A binder for this site on a LemA family protein from Gemmatimonadota faced a mixed chemical problem. The helical surface placed leucine, valine and proline beside glutamine, arginine and glutamate, so nonpolar groups had to be covered without stranding their polar neighbors away from water. All structures and binding effects described here came from a prediction model, not from laboratory measurement.

Target sequence: MALLAASLLSGCGYSRIQELGEQAAVARSEIEVQVQRRAELVPVLVETVQRRAAVSEDVIRAVADARARLVRAVRLGDLAAIERDSGELSSVLEQLLSIAGGDMDLRTDPGFQLLRSQLEATEKEIREAGRSYNEAVRLYNDYISNFPQIVTAKVVGAERLQAFEPFQEPASPPVTDQ

Starting binder sequence: DDRRLDLLLFLLVYQRGMPDEARRRLRRIFRKYGAREIDRAEDEIRDIFGDYFDDDDAYDEFLRNVKIIGRMFA

Backbone model:
């Protein structure tokens, strides 16, 4: 009885853990796509701003560096880094856009206004992808935390997944294990 | 350069809920006329995209954004 019950629980629990994990992985890939699109807009924005306004080389370099780190995080598939580097990119982009907004000719430039609008749209898409991912994560984490499948989860080494909270200010370093 | 144009055209179409075929048609128009001369494509743009819009103001905004993208890449 106990051996048969354990076998049935392991089989059903294992299959469901894999299915839910795959759903989270698909949703994670959608985050990566949307973040890459936002990162690709950045050089177009920088070129548009530099053509019309004087912006310090420090600000331009900060934006380029933040973009490069985010692109690398996406290439590596490192979701924690994507979360952190997306926040840093958004912070330096706000700085750039604030400086640009102080220049009347640039502020009213149709190309600049279009790029601002498209950046806002990419932010919305990333948040929507993040919500889909967090929903999948919730389902996965709830499943592996409940009896009896928690036993199967520990045997196969399934661990809780971390939520994705885009555009969060890096107020504290991420020192805790997820 | 072509990736940046593709990106902006994709975002313009996608944010309005248009299918990817609309993006491909818009890209063909850009290839046919060139970004510098995209203003000359206004009649063809209306023929292809006019039916996506019930509101003349929404169409005018779309057309304006197409022309803006053309100037950015001219």
């Amino acid at each position: 009885m106990a051996l048969l019950a354990a076998s049935l629980l392991s089989g059903c629990g294992y299959s469901r853990i894999q299915e839910l994990g795959e759903q989270a992985a698909v949703a994670r890939s959608e985050i990566e796509v949307q973040v890459q699109r936002r990162a690709e807009l950045v050089p177009v924005l920088v070129e548009t701003v530099q053509r019309r306004a004087a912006v310090s080389e420090d600000v331009i370099r900060a934006v380029a560096d933040a973009r490069a780190r985010l692109v690398r995080a996406v290439r590596l598939g490192d979701l924690a880094a994507i979360e952190r580097d997306s926040g840093e990119l958004s912070s330096v982009l706000e700085q750039l856009l604030s400086i640009a907004g102080g220049d009347m000719d640039l502020r009213t430039d149709p190309g600049f206004q279009l790029l601002r609008s498209q950046l806002e749209a990419t932010e919305k898409e990333i948040r929507e992808a993040g919500r889909s991912y967090n929903e999948a994560v919730r389902l996965y984490n709830d499943y592996i935390s409940n009896f009896p499948q928690i036993v199967t989860a520990k045997v196969v080494g399934a661990e809780r997944l971390q939520a994705f909270e885009p555009f969060q200010e890096p107020a504290s370093p991420p020192v805790t294990d997820q | 350069d072509d990736r940046r144009l593709d990106l902006l055209l994709f975002l313009l179409v996608y944010q309005r809920g248009m299918p990817d075929e609309a993006r491909r048609r818009l890209r063909r128009i850009f290839r046919k006329y060139g970004a510098r001369e995209i203003d000359r494509a206004e009649d063809e743009i209306r023929d292809i995209f006019g039916d996506y819009f019930d509101d003349d103001d929404a169409y005018d905004e779309f057309l304006r954004n197409v022309k803006i993208i053309g100037r950015m890449f001219a």

The 74-residue binder met the target through its first and fourth helices. Every edit was made in the binder, and each mutant was built from and compared with the baseline, the best design up to that point, initially the starting sequence.

## Mutant 1

Arg4 to Tyr, Phe10 to Tyr, Asn65 to Met and Ile69 to Met were strongly disfavored by the calculation, which found no reliable binding mode. Tyrosine could not reproduce the salt bridge from Arg4 to target Glu47, while both methionines replaced residues resting on target Leu114. Their separate effects were unknown.

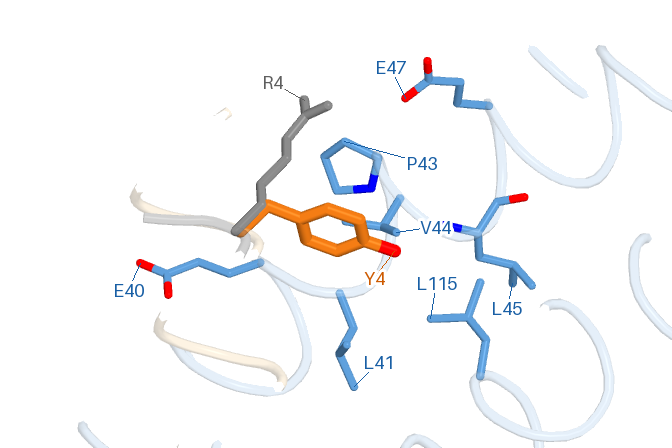
Arg4 to Tyr is overlaid on the baseline pose near target Val44 and Glu47, with the old side chain gray, the new one orange and target residues blue. These views use one predicted model apiece and draw its polar contacts as dashes; the text follows the consensus of the predictions, so the two can differ.

## Mutant 2

Combining Arg4 to Leu, Gln15 to Arg and Met72 to Arg was predicted to be highly deleterious, and the pose became uncertain. Gln15 had touched target Ala121, and Met72 target Gly111 and Leu115. Placing charges against these nonpolar groups, while removing the Arg4 salt bridge, was plausibly costly.

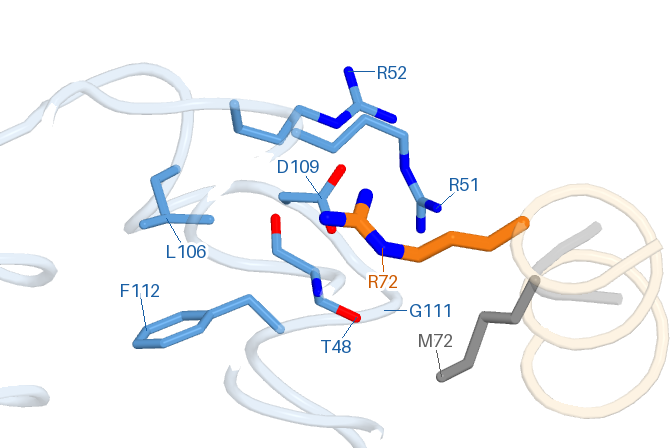
Met72 to Arg is overlaid on the baseline pose near target Thr48, Arg51 and Gly111.

## Mutant 3

With Arg3 to His, Leu8 to Phe and Leu12 to Val, the binder underperformed badly in silico and had no dependable placement. Arg3 and Leu12 had only grazed the target, whereas Leu8 lay against target Leu115. A rigid aromatic ring may have fitted poorly there.

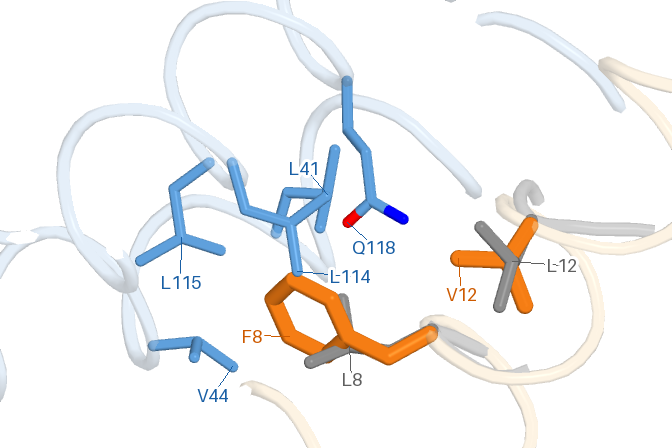
Leu8 to Phe and Leu12 to Val are overlaid on the baseline pose near target Leu115 and Gln118.

## Mutant 4

Leu7 to Ala, Leu11 to Val and Met72 to Leu were favored by the calculation and became the baseline. Both smaller residues released target Leu41, with Ala7 retaining target Arg37 and Val11 retaining target Gln118. Binder Leu8 now reached Leu41, and Leu72 added target Val44 to its contacts with Gly111 and Leu115. Trimming helix 1 may have let the nonpolar faces settle together, even as binder Arg4 exchanged its salt bridge to target Glu47 for one to Glu40.

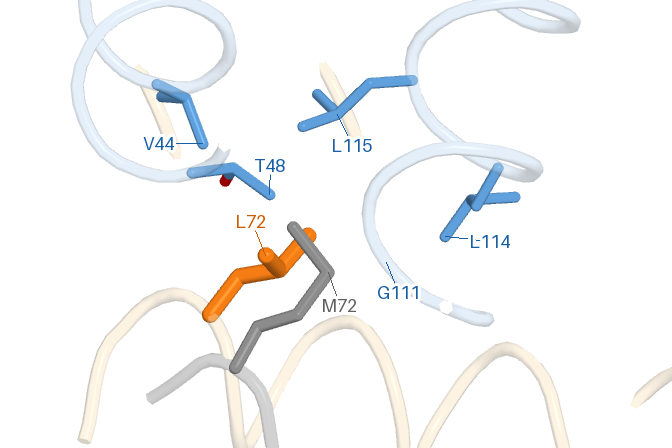
Met72 to Leu is shown beside target Val44, Gly111 and Leu115.

## Mutant 5

Val11 to Ala, Tyr14 to Arg and Ile68 to His were expected to hurt substantially, and no trustworthy complex emerged. Alanine offered less surface to target Gln118, arginine replaced a ring lying on target Glu125, and polar histidine seemed a poor substitute for isoleucine against target Pro110 and Leu114.

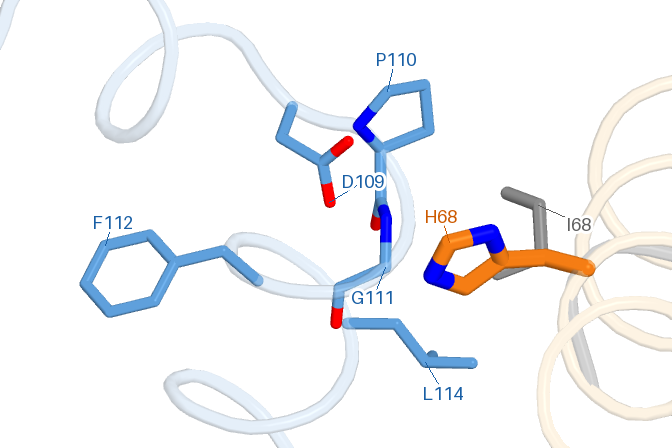
Ile68 to His is overlaid on the baseline pose near target Pro110 and Leu114.

## Mutant 6

For Leu8 to Asn, Phe10 to Tyr and Phe73 to Arg, the calculation was strongly unfavorable and left the pose unresolved. Tyrosine preserved the ring that had met target Arg37, but the other edits put polar groups where hydrocarbon had covered target Leu41 and Val44, a likely penalty.

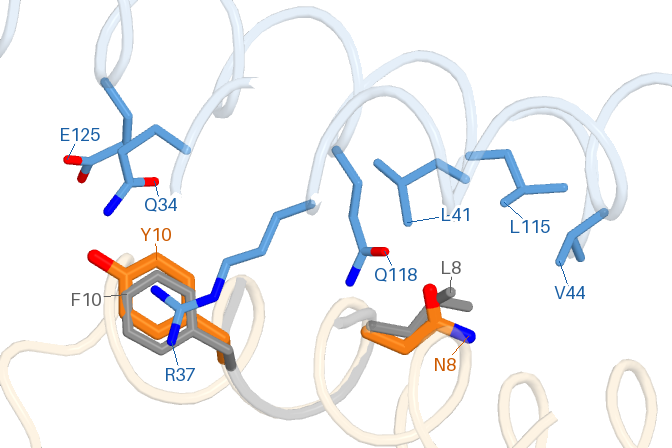
Leu8 to Asn and Phe10 to Tyr are overlaid on the baseline pose near target Arg37, Leu41 and Gln118.

## Mutant 7

Leu8 to Arg, Val11 to Ala and Leu72 to Asn together fell far below the baseline in silico, with no credible docking. The two leucines had covered target Leu41, Val44 and Leu115, which offered no side-chain hydrogen bonds to compensate a buried charge or amide.

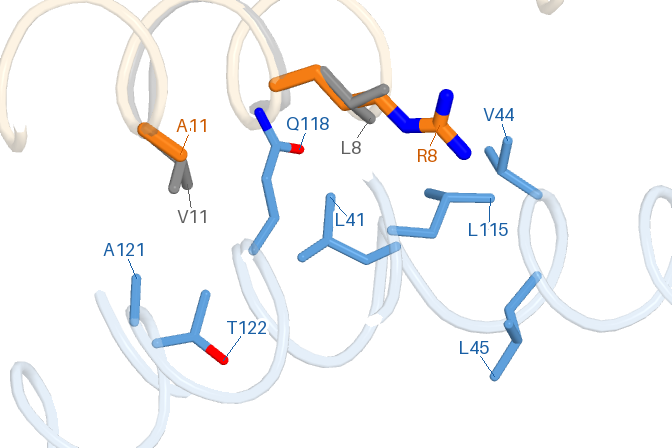
Leu8 to Arg and Val11 to Ala are overlaid on the baseline pose near target Leu41 and Gln118.

## Mutant 8

The set Ala7 to Leu, Leu8 to Thr and Phe73 to Asn was predicted to be severely deleterious, leaving the binder's position in doubt. Leu7 had been compatible with the starting pose, so suspicion fell more on the shorter, polar replacements facing target Leu41 and Val44.

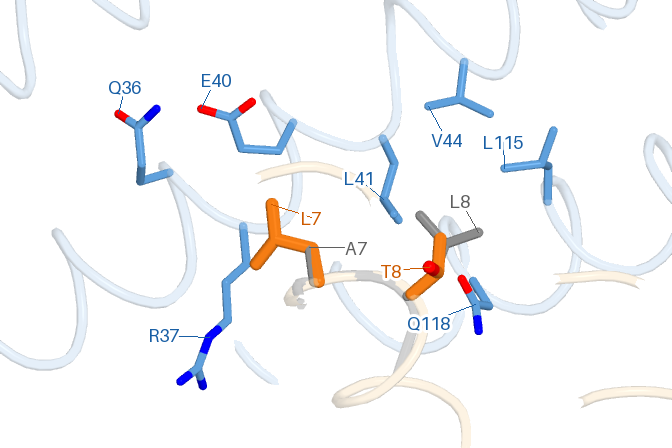
Ala7 to Leu and Leu8 to Thr are overlaid on the baseline pose near target Arg37, Glu40 and Leu41.

## Mutant 9

Leu8 to Phe, Val11 to Gln and Tyr14 to Glu were heavily disfavored by the calculation, and no pose could be trusted. Both residues flanking target Gln118 changed shape, and Glu14 brought a negative charge toward target Glu125, possibly causing repulsion.

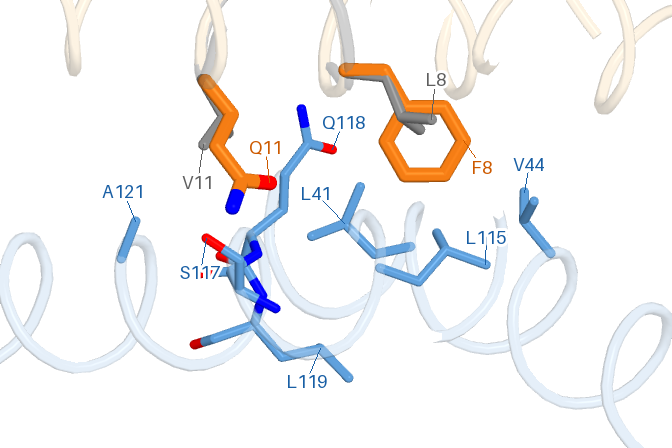
Leu8 to Phe and Val11 to Gln are overlaid on the baseline pose near target Leu41 and Gln118.

## Mutant 10

A mutant carrying Ala7 to Phe, Phe10 to Leu and Leu12 to Phe greatly underperformed in silico and lacked a well-defined complex. Ala7 and Phe10 had both touched target Arg37, while Leu12 skimmed target Gln118. The new rings may have crowded the interface.

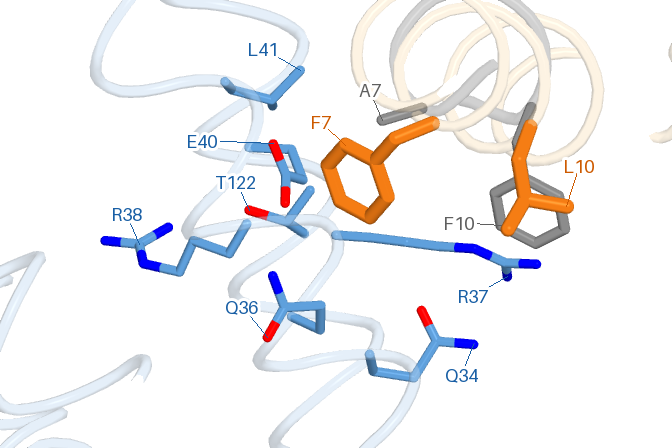
Ala7 to Phe and Phe10 to Leu are overlaid on the baseline pose near target Arg37 and Glu40.

## Mutant 11

Ala7 to Val, Phe10 to His and Leu72 to Lys were expected to hurt considerably, and the model could not place the binder reliably. The first two altered the surface facing target Arg37. Lysine, the clearer chemical mismatch, introduced charge where leucine had met target Val44 and Leu115.

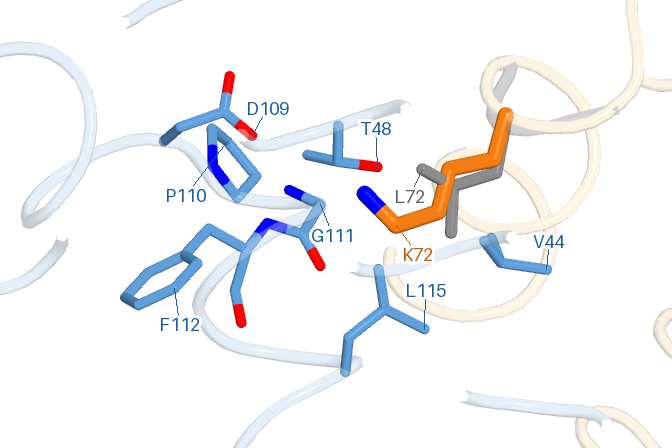
Leu72 to Lys is overlaid on the baseline pose near target Val44, Gly111 and Leu115.

## Mutant 12

Arg4 to Ala, Leu8 to Gln, Leu12 to Val and Ile68 to Leu were predicted to be very deleterious, with no convincing pose. Alanine removed the charge paired with target Glu40 and much of the surface against target Pro43 and Val44. Glutamine probably suited target Leu41 poorly, and the other two edits were more conservative.

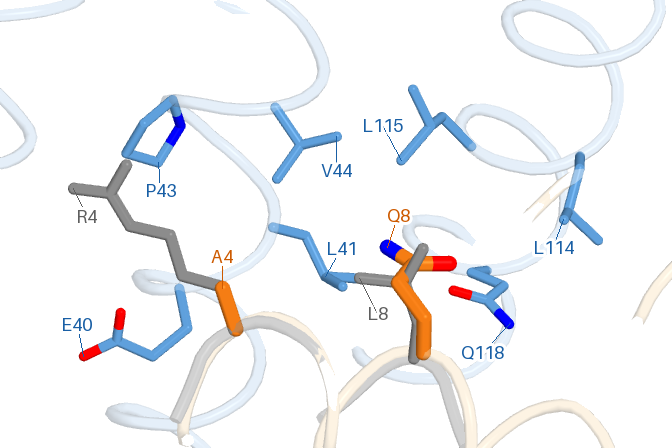
Leu8 to Gln and Arg4 to Ala are overlaid on the baseline pose near target Glu40, Leu41 and Val44.

## Mutant 13

Together, Arg4 to Met, Tyr14 to Arg, Leu72 to Ile and Phe73 to Ile underperformed in silico. Arg14 formed salt bridges with target Glu30 and Glu125, but Met4 lost the one to target Glu40. Neither isoleucine held target Val44, and binder Leu8 stopped packing against target Gln118. The new ion pairs apparently did not offset these losses.

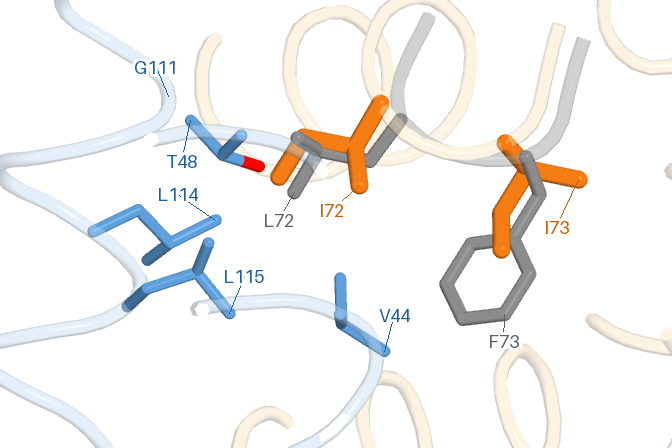
Leu72 to Ile and Phe73 to Ile are shown near target Val44, Gly111 and Leu115.

## Mutant 14

Val11 to Ile, Gln15 to Arg, Ile68 to Val and Leu72 to Ile were strongly disfavored by the calculation. Ile11 gained target Leu41 and Thr122, and Val68 kept target Pro110 and Leu114. Arg15 retained a hydrogen bond to target Ser117 but lost Ala121, while Ile72 lost target Val44. These modest shifts did not explain so large a decline.

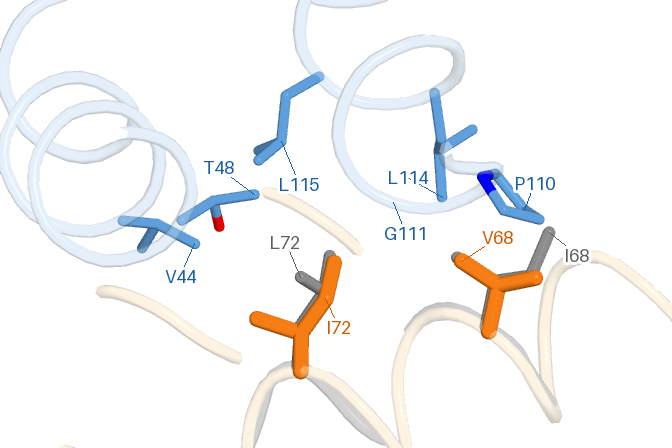
Leu72 to Ile and Ile68 to Val are shown beside target Val44, Pro110 and Leu114.

## Mutant 15

Arg4 to Glu, Tyr14 to Leu, Gln15 to Arg and Leu72 to Arg were expected to hurt greatly, and the binding mode was indeterminate. Glu4 reversed the charge that had paired with target Glu40, and Arg72 put a charge by target Leu115. Either could have been disruptive, as could the changes facing target Ala121 and Glu125.

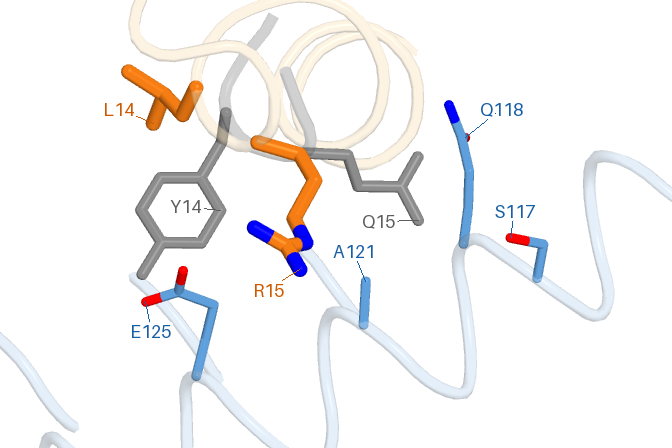
Gln15 to Arg and Tyr14 to Leu are overlaid on the baseline pose near target Ser117, Ala121 and Glu125.

## Mutant 16

Phe10 to Glu, Ile69 to Val and Leu72 to Met were predicted to be beneficial and were carried forward as the baseline. Glu10 still lay against target Arg37 and added a salt bridge to it, while binder Arg4 regained target Glu47. Val69 nearly lost target Leu114, and Met72 released target Val44, which binder Leu8 picked up. Better charge pairing may have outweighed the thinner packing on helix 4.

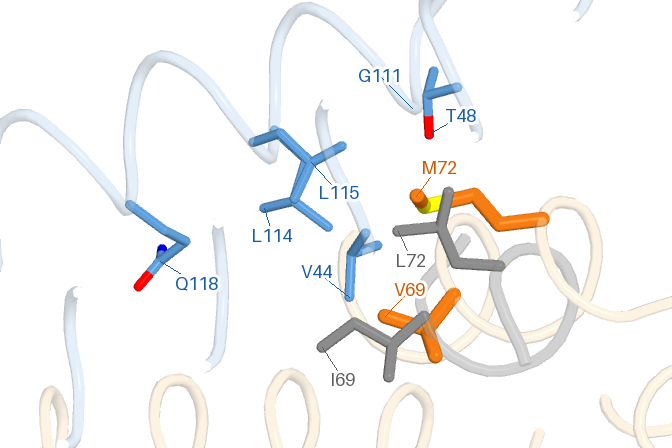
Leu72 to Met and Ile69 to Val are shown near target Val44, Leu114 and Leu115.

## Mutant 17

With Glu10 to Tyr, Tyr14 to Lys, Val69 to Ile and Met72 to Leu, the binder outperformed in silico and became the baseline. Ile69 and Leu72 restored packing on target Leu114 and Val44, respectively. Tyr10 gave up the salt bridge but stayed against target Arg37 and took over the hydrogen bond to target Gln34 from Tyr14. Lys14 lay against target Glu125, a complementary charge, though without a salt bridge. This design differed from mutant 4 only at positions 10 and 14, so that pair jointly accounted for its predicted advantage over that mutant.

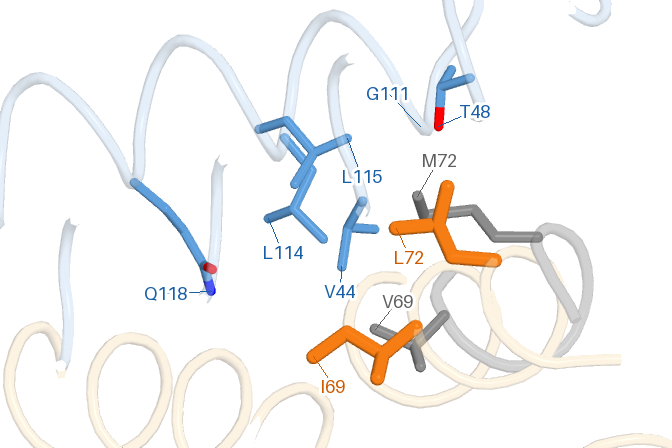
Met72 to Leu and Val69 to Ile are shown near target Val44, Leu114 and Leu115.

## Mutant 18

Leu8 to Gln, Lys14 to Arg and Ile69 to Trp were sharply disfavored by the calculation, which yielded no reliable complex. Arginine conserved the charge by target Glu125. Likelier liabilities were an amide against target Leu41 and Leu115 and a bulky indole against target Leu114.

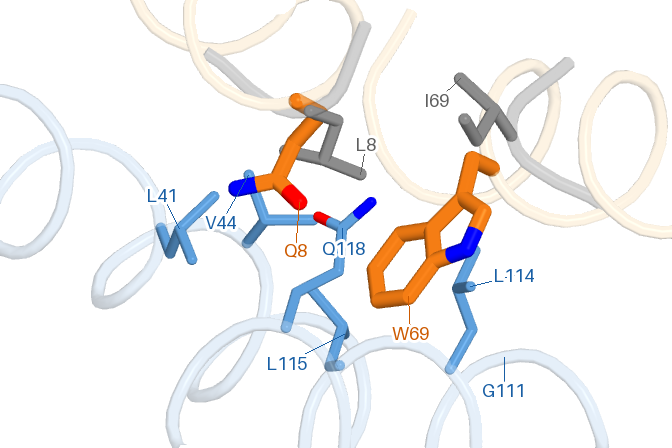
Leu8 to Gln and Ile69 to Trp are overlaid on the baseline pose near target Leu41, Leu114 and Leu115.

## Design preferences

Mutant 17 was the best design overall, with a confidently modelled interface, and far outperformed the start in silico. It differed by Leu7 to Ala, Phe10 to Tyr, Leu11 to Val, Tyr14 to Lys and Met72 to Leu.

Final binder sequence: DDRRLDALLYVLVKQRGMPDEARRRLRRIFRKYGAREIDRAEDEIRDIFGDYFDDDDAYDEFLRNVKIIGRLFA

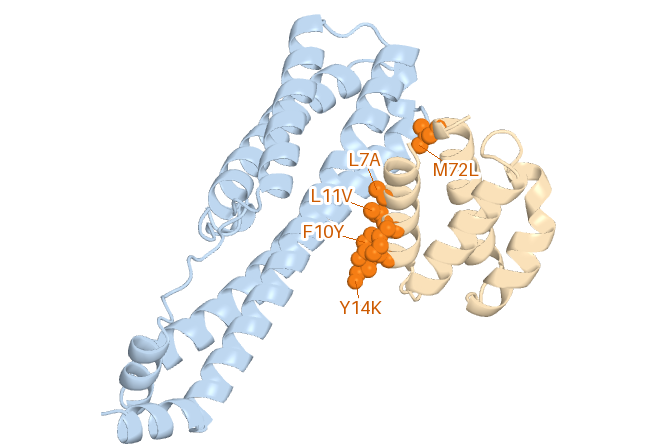
The final complex is shown with the target pale blue, the binder pale orange and side chains differing from the start as orange spheres.

Because edits always came in groups, preferences at single positions remained inferences. The predictions favored a nonpolar center: binder Leu8 on target Leu41 and Leu115, isoleucines 68 and 69 on target Leu114, and Leu72 and Phe73 on target Val44, with methionine also tolerated at 72. Small side chains at binder positions 7 and 11 accompanied this arrangement.

At the edges, the predictions favored polar partners: binder Arg3 and Arg4 near target Glu40 and Glu47, tyrosine or glutamate at 10 against target Arg37, lysine or tyrosine at 14 by target Glu125, and Gln15 by target Ala121. They argued against replacing Arg4 or Leu8, putting polar or charged groups at 68, 72 or 73, and adding bulky rings at 7 or 69.